Engineer: The target is a pyridoxamine 5'-phosphate oxidase family protein from Actinomycetes: MQDSPGLLCLEPAECLRLLDTVRIGRIVYTDRALPAVLPVTFVVRGGDLMIRTGPERRLAAATDTVVAFEADEFDDAGRRGWSVTAVGRAIAVTDPAERAEISALPLPAWAPAAQSTYLRIEIELLNGHRIESIEAPETAPCTDGTGPAAEPS

The starting minibinder is: MRRGISREELRRYAQRMEEAFFRAARELGLSDEEAARLFLRVRPFMYLAMGKALEEERRRRRR

Here is the predicted structure of the unmutated complex.
């Protein structure tokens, strides 16, 4: 019998730092009343998620509406890692100057600029968790209390 | 004069949803490991639904 592995709640600053360590995430949105998930390349800039991806007509349903975004990194066994989720409004980037700025960012390019879809997500909520080793959990679990003072920091 | 989603409302709702998820998972007998893995898989969809619901409520109150 082993102690539970902890989910450690991450402060917003740590979430942003972790997002800076990966280049691929997933936009999660509603398309014709169903959830849709699409991998995208991204970078955080100025508190927003700047997204470039290929010619994705399916992302039309994600424009000018609330979406979620998720990025993560786990070890090969899937036992330790982190996951960050953002919620915010996705806005199509149609201004040529803004598109050029995004194209200049160090993003993997999945299509030429003329065929790329550019989005900006204005982050309104940013939450993340680190998962501890399932076999050897850390001593500071996420707040999960129904009882006495388990406090986040 | 339109306002977007309140960050404070989103944060409070997200906290409540997370607390309820783990409480229910424990009551249903999931181990902490099982609950954590499931939570991370479903969280983006839970958050999408939350964000959409709050956006719809804001729109409705302005009519």
């Amino acid at each position: 019998m082993q102690d539970s592995p902890g989910l450690l709640c991450l402060e917003p600053a740590e979430c942003l730092r972790l997002l800076d360590t990966v280049r691929i995430g997933r936009i999660v949105y509603t398309d014709r009343a169903l959830p849709a998930v699409l991998p995208v390349t991204f970078v955080v800039r100025g508190g927003d998620l700047m997204i470039r991806t290929g010619p994705e007509r399916r992302l039309a349903a994600a424009t000018d509406t609330v979406v979620a975004f998720e990025a993560d990194e786990f070890d090969d066994a899937g036992r330790r890692g982190w996951s960050v989720t953002a919620v915010g409004r996705a806005i199509a980037v149609t201004d040529p100057a803004e598109r050029a700025e995004i194209s200049a960012l160090p993003l993997p390019a999945w299509a030429p600029a003329a065929q790329s879809t550019y989005l900006r997500i204005e982050i309104e909520l940013l939450n993340g968790h680190r998962i501890e080793s399932i076999e050897a959990p850390e001593t500071a679990p996420c707040t999960d209390g129904t009882g006495p003072a388990a406090e986040p920091s | 004069m339109r306002r977007g989603i309140s960050r404070e409302e989103l944060r409070r709702y997200a906290q409540r949803m997370e607390e309820a998820f783990f409480r229910a998972a424990r009551e249903l007998g999931l181990s902490d490991e099982e609950a954590a893995r499931l939570f991370l898989r479903v969280r983006p969809f839970m958050y999408l639904a939350m964000g959409k619901a709050l956006e719809e409520e804001r729109r409705r109150r302005r009519r």

Analyst: Every structure and binding outcome here is computed, and none is measured.

Engineer: Binder Asp32 touches target Pro5, and Glu33 touches target Ile134. Is predicted binding better after mutating aspartate 32 to tyrosine and glutamate 33 to alanine?

Analyst: No, it's worse. The mutant has no reliable pose, and neither mutation can be singled out.

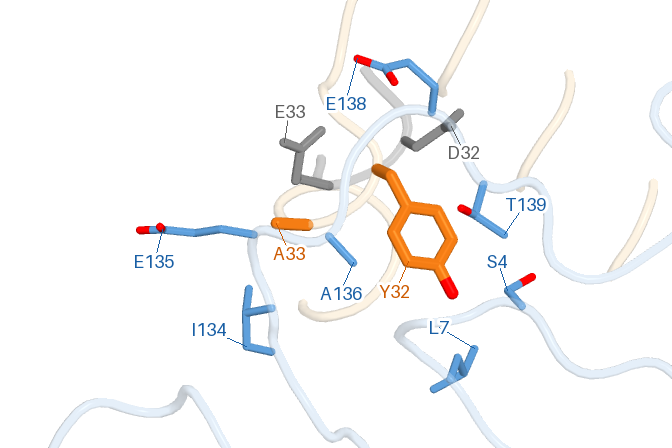
Aspartate 32 to tyrosine and glutamate 33 to alanine near target Leu7 and Ile134, with old side chains gray, new ones orange and target residues blue. These views use one predicted model apiece and draw its polar contacts as dashes; some don't hold up in repeat predictions, and the text doesn't count them.

Engineer: Phe22 rests on target Leu7. Is phenylalanine 22 to tyrosine predicted to bind tighter or looser than the running best?

Analyst: Looser, with an uncertain pose. The added hydroxyl may suit that greasy neighbor poorly.

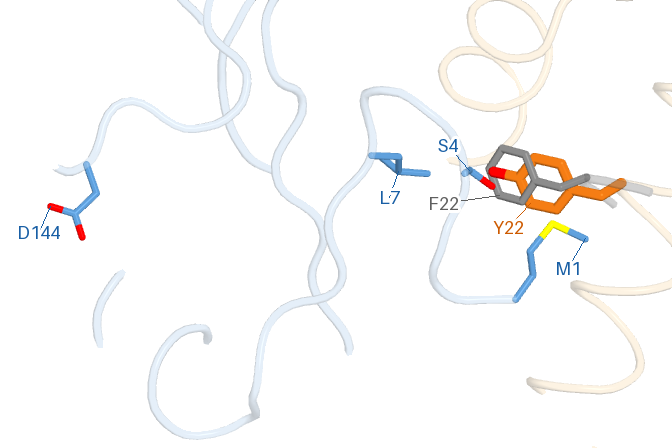
Phenylalanine 22 to tyrosine near target Ser4 and Leu7.

Engineer: Leu40 contacts target Leu7, Phe74, Ser83, His129 and Ile131; Leu48 contacts target Val28, Tyr29 and Val67. If built, would leucine 40 to tyrosine with leucine 48 to methionine beat the running best?

Analyst: Probably not; it is predicted to fall short. No dependable pose emerges. Tyrosine may crowd its pocket, though methionine could also be responsible.

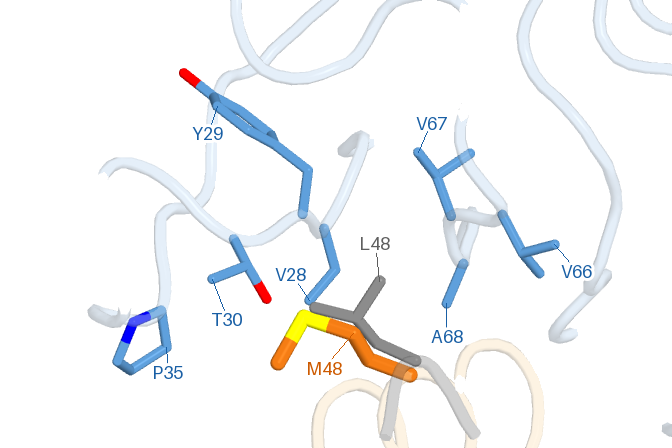
Leucine 48 to methionine near target Val28, Tyr29 and Val67.

Engineer: Met1 has no lasting contact, while Lys52 hydrogen-bonds to target Thr65 and touches Val66. Do methionine 1 to serine and lysine 52 to glutamate improve predicted binding?

Analyst: Yes, and both carry forward. Ser1 stays free, Glu52 hydrogen-bonds to target Thr30, and binder Leu40 loses target Phe74. The new bond may help, but neither mutation is tested alone.

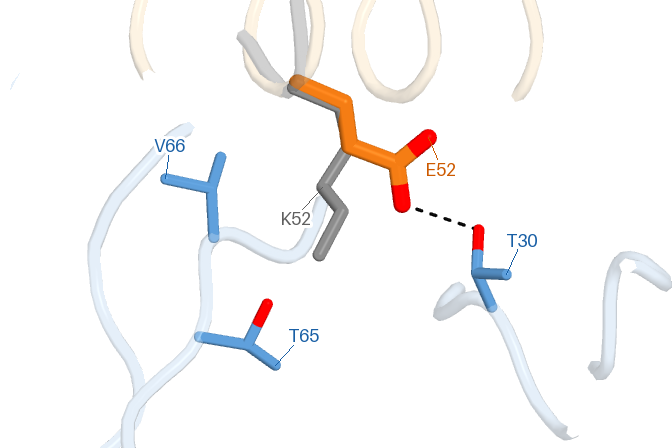
Lysine 52 to glutamate near target Thr30, Thr65 and Val66.

Engineer: Now aspartate 32 to valine and glutamate 52 to histidine, where the old residues meet target Pro5 and Thr30 respectively. Tighter or looser?

Analyst: Far looser by prediction, with no trustworthy pose. Either acid could matter, and valine is also a poor helix former.

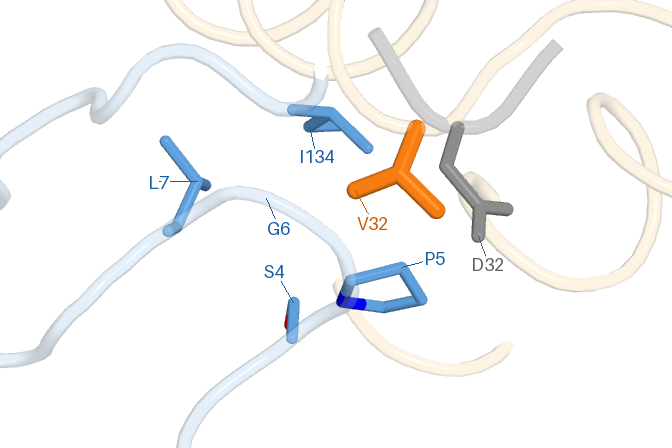
Aspartate 32 to valine near target Pro5, with the mutant laid onto the earlier pose.

Engineer: Would glutamate 33 to lysine, at the contact with target Ile134, beat the running best?

Analyst: Probably not; they're predicted to be about even. Lys33 finds no steady partner and binder Arg43 stops packing against target Thr85, suggesting both contacts are dispensable.

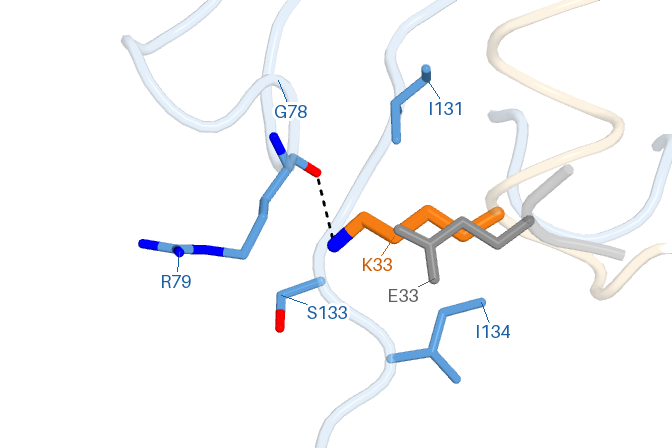
Glutamate 33 to lysine near target Arg79 and Ile134.

Engineer: Glu33 touches target Ile134, and Leu40 sits among target Leu7, Ser83, His129 and Ile131. Is binding better after glutamate 33 to valine and leucine 40 to isoleucine?

Analyst: No, it's predicted to be worse. Val33 keeps Ile134, while Ile40 trades His129 for Phe74. Binder Arg7 and Arg37 lose hydrogen bonds to the target backbone, so these beta-branched side chains may shift the helices.

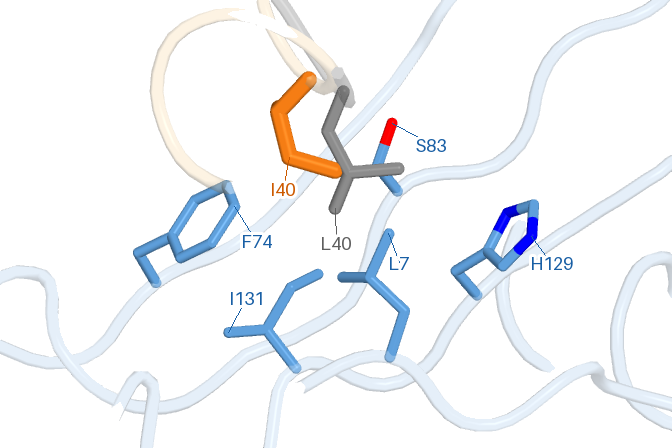
Leucine 40 to isoleucine near target Leu7, Phe74 and His129.

Engineer: Arg11 grazes target Leu125, and Phe22 lies against target Ser4 and Leu7. Is arginine 11 to glutamate with phenylalanine 22 to arginine tighter or looser?

Analyst: Looser in the prediction, with an unresolved pose. Polarity beside Leu7 may again be costly, though the charge reversal could contribute.

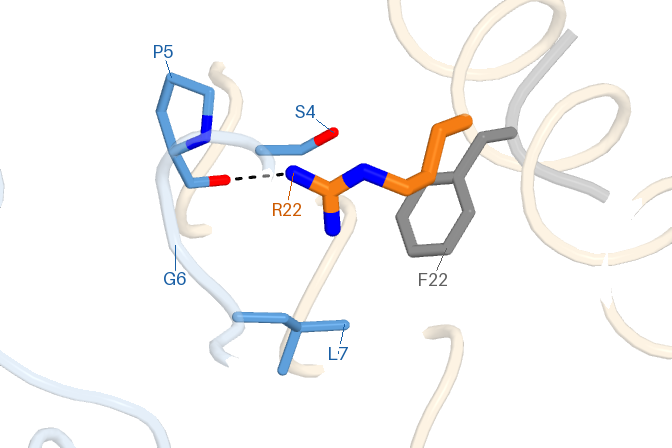
Phenylalanine 22 to arginine near target Ser4, Pro5 and Leu7.

Engineer: Would arginine 11 to glutamine alone, at that faint contact with target Leu125, beat the running best?

Analyst: Most likely, yes, so it becomes the running best. Gln11 is modelled against Leu125, hydrogen-bonding to target Asn127, and binder Arg37 gains target Arg79. A shorter, neutral amide apparently fits this strand better.

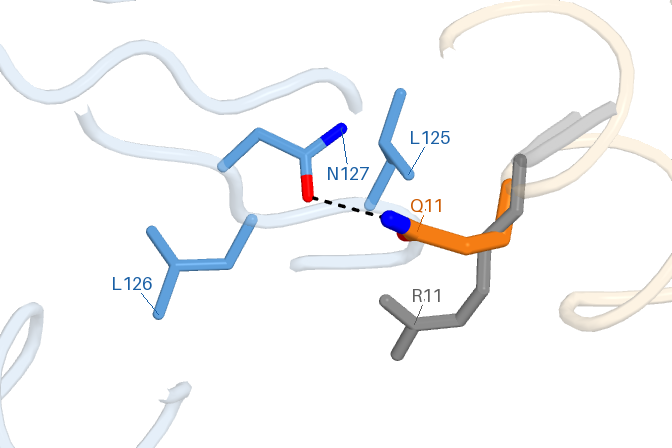
Arginine 11 to glutamine near target Leu125 and Asn127.

Engineer: Met17 has no steady partner; Arg43 hydrogen-bonds to target Ser83, Thr85 and His129. Is predicted binding better after methionine 17 to leucine and arginine 43 to lysine?

Analyst: Better, yes, and both stay. Lys43 bonds to the Ser83 backbone and His129 while packing against Thr85 and His129. The slimmer lysine may nestle better, or Leu17, still without target contact, may steady its helix.

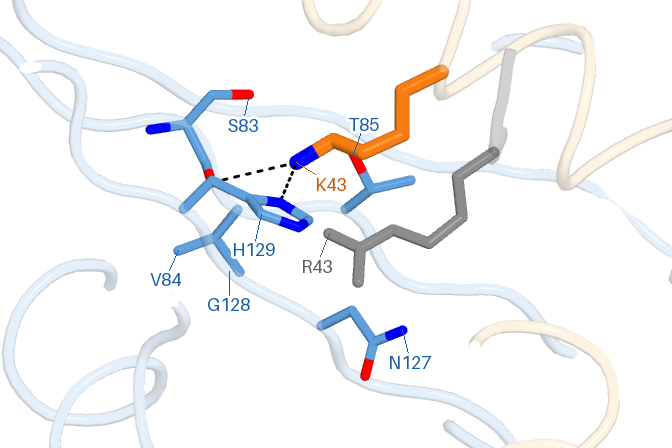
Arginine 43 to lysine near target Ser83, Thr85 and His129.

Engineer: Arg3 makes no lasting contact, and Phe45 covers target Val28, Pro35 and Val37. Is arginine 3 to leucine with phenylalanine 45 to tyrosine tighter or looser?

Analyst: Neither; predicted affinity roughly matches the running best, which stands. Leu3 reaches target Glu124, and Tyr45 covers the same patch, which seems to accept either ring.

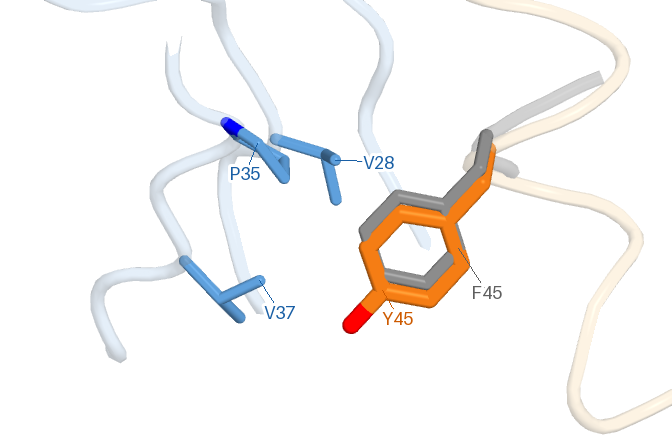
Phenylalanine 45 to tyrosine near target Val28, Pro35 and Val37.

Engineer: Glu19 has no regular partner, and Ala36 touches target Leu7. Would glutamate 19 to arginine with alanine 36 to serine win?

Analyst: Probably not; the prediction is about level. Arg19 stays unengaged, and Ser36 keeps Leu7, presumably because it is also small.

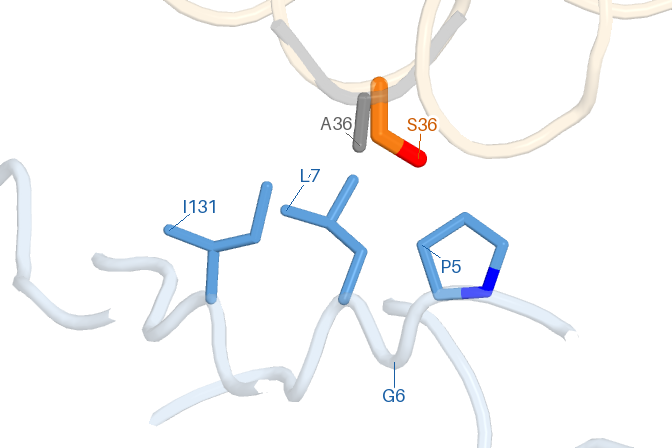
Alanine 36 to serine near target Pro5 and Leu7.

Engineer: Glu18 hydrogen-bonds to target His129, Pro44 touches target Glu70, and Glu52 bonds to target Thr30. Do glutamate 18 to leucine, proline 44 to histidine and glutamate 52 to tyrosine improve binding?

Analyst: No, it's predicted to be much worse. Leu18 meets target Ser4 and Cys142, His44 adds target Val28, and Tyr52 keeps Thr30 and adds target Val66. But the His129 bond disappears, as does binder Lys43's packing. Those losses may outweigh the gains, though no single mutation can be blamed.

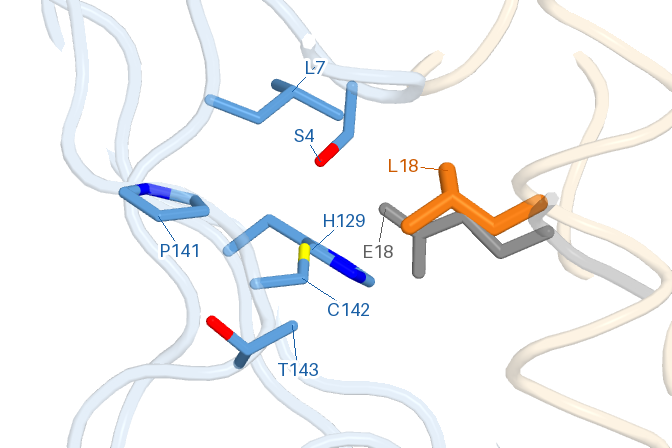
Glutamate 18 to leucine near target Ser4, His129 and Cys142.

Engineer: Phe22 contacts target Ser4, Pro5 and Leu7; Phe39 contacts target Leu7 and His129. Is phenylalanine 22 to isoleucine with phenylalanine 39 to tyrosine tighter or looser?

Analyst: Neither; computed affinity is similar. Ile22 only brushes Ser4, Tyr39 keeps just Leu7, and binder Lys43 replaces Gln11 in bonding to target Asn127. Position 22 may need nonpolar character more than a ring.

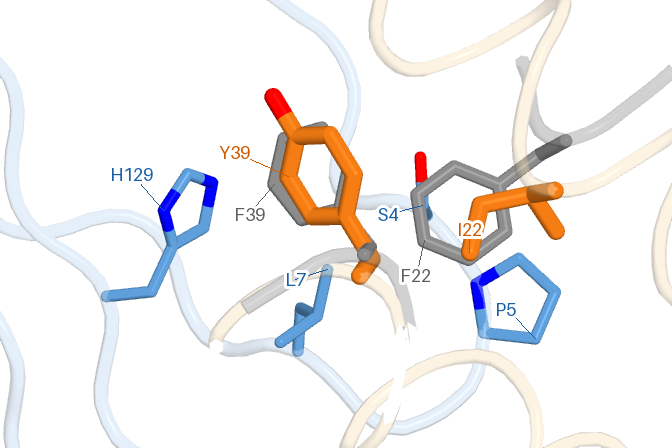
Phenylalanine 22 to isoleucine and phenylalanine 39 to tyrosine near target Leu7 and His129.

Engineer: Leu10 leans on target Glu124. Would leucine 10 to lysine beat the running best?

Analyst: Probably not; it's expected to fall short. Lys10 forms a salt bridge with Glu124, but binder Arg37 loses its bond to target Gly78, and binder Tyr47 leaves target Val87. An exposed charge pair may not repay the lost packing.

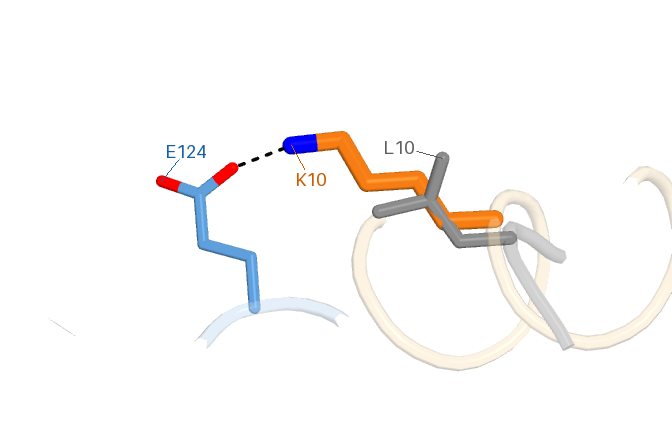
Leucine 10 to lysine beside target Glu124.

Engineer: Glu55 touches target Val66 and forms a salt bridge with target Arg89. Is binding better after glutamate 55 to tyrosine?

Analyst: Not better; the prediction is essentially unchanged. Tyr55 keeps Val66 without the bridge, which therefore seems optional.

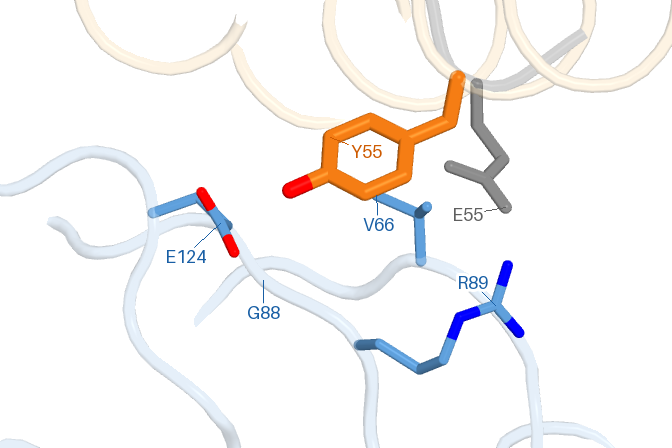
Glutamate 55 to tyrosine near target Val66 and Arg89.

Engineer: Arg3 and Glu19 lack steady partners, and Gly51 skims target Val66 and Val87. With arginine 3 to leucine, glutamate 19 to arginine and glycine 51 to alanine, is binding tighter or looser?

Analyst: Tighter, by prediction, so all are kept. Leu3 meets target Val66 and Glu124, while binder Arg2 gains a salt bridge to target Glu122 and a backbone bond to Glu124. Arg19 stays free, and Ala51 still only skims. Alanine may stiffen the helix, but its effect isn't isolated, and the other mutations gave no gain in earlier pairings.

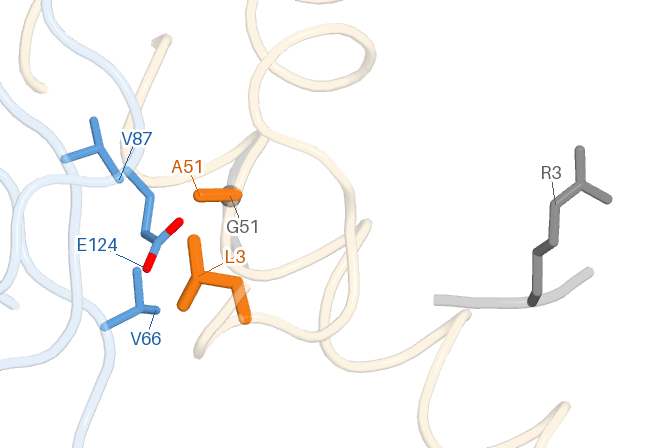
Arginine 3 to leucine and glycine 51 to alanine near target Val66, Val87 and Glu124, with the old binder laid onto the new pose.

Engineer: Which design is best overall?

Analyst: That last mutant, predicted to bind far better than the start and with a confident interface: SRLGISREELQRYAQRLERAFFRAARELGLSDEEAARLFLRVKPFMYLAMAEALEEERRRRRR

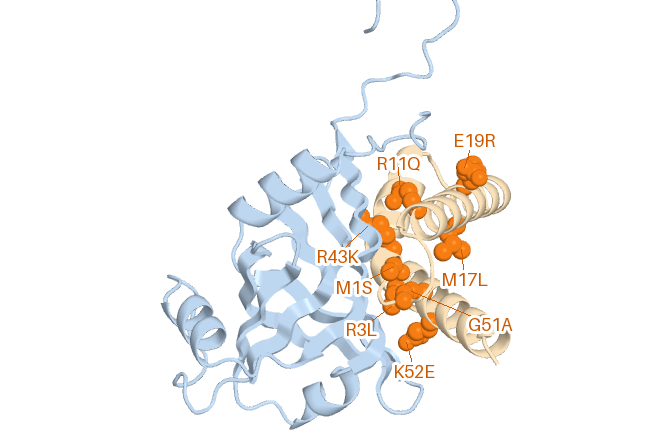
The whole final complex, with the target pale blue, the binder pale orange and side chains that differ from the start as orange spheres.

Engineer: What does this target want from a binder?

Analyst: The predictions favor nonpolar cover for target Leu7, supplied by binder Phe22, Phe39 and Leu40, with a small residue at 36. An aromatic at 45 and Leu48 cover the patch around target Val28.

Along the target's strands, they favor Leu10 against Glu124, Gln11 and Tyr47 at Asn127, Glu18 and Lys43 at His129, and Glu52 at Thr30. Binder Arg2, Leu3 and Arg7 engage the stretch from target Glu122 to Glu124. Positions 33 and 55 look flexible.

They disfavor polar replacements at 22 and trading Leu10 for a salt bridge. Replacing Asp32, Leu40 or Glu52 also looks risky, though that evidence comes only from combined mutations.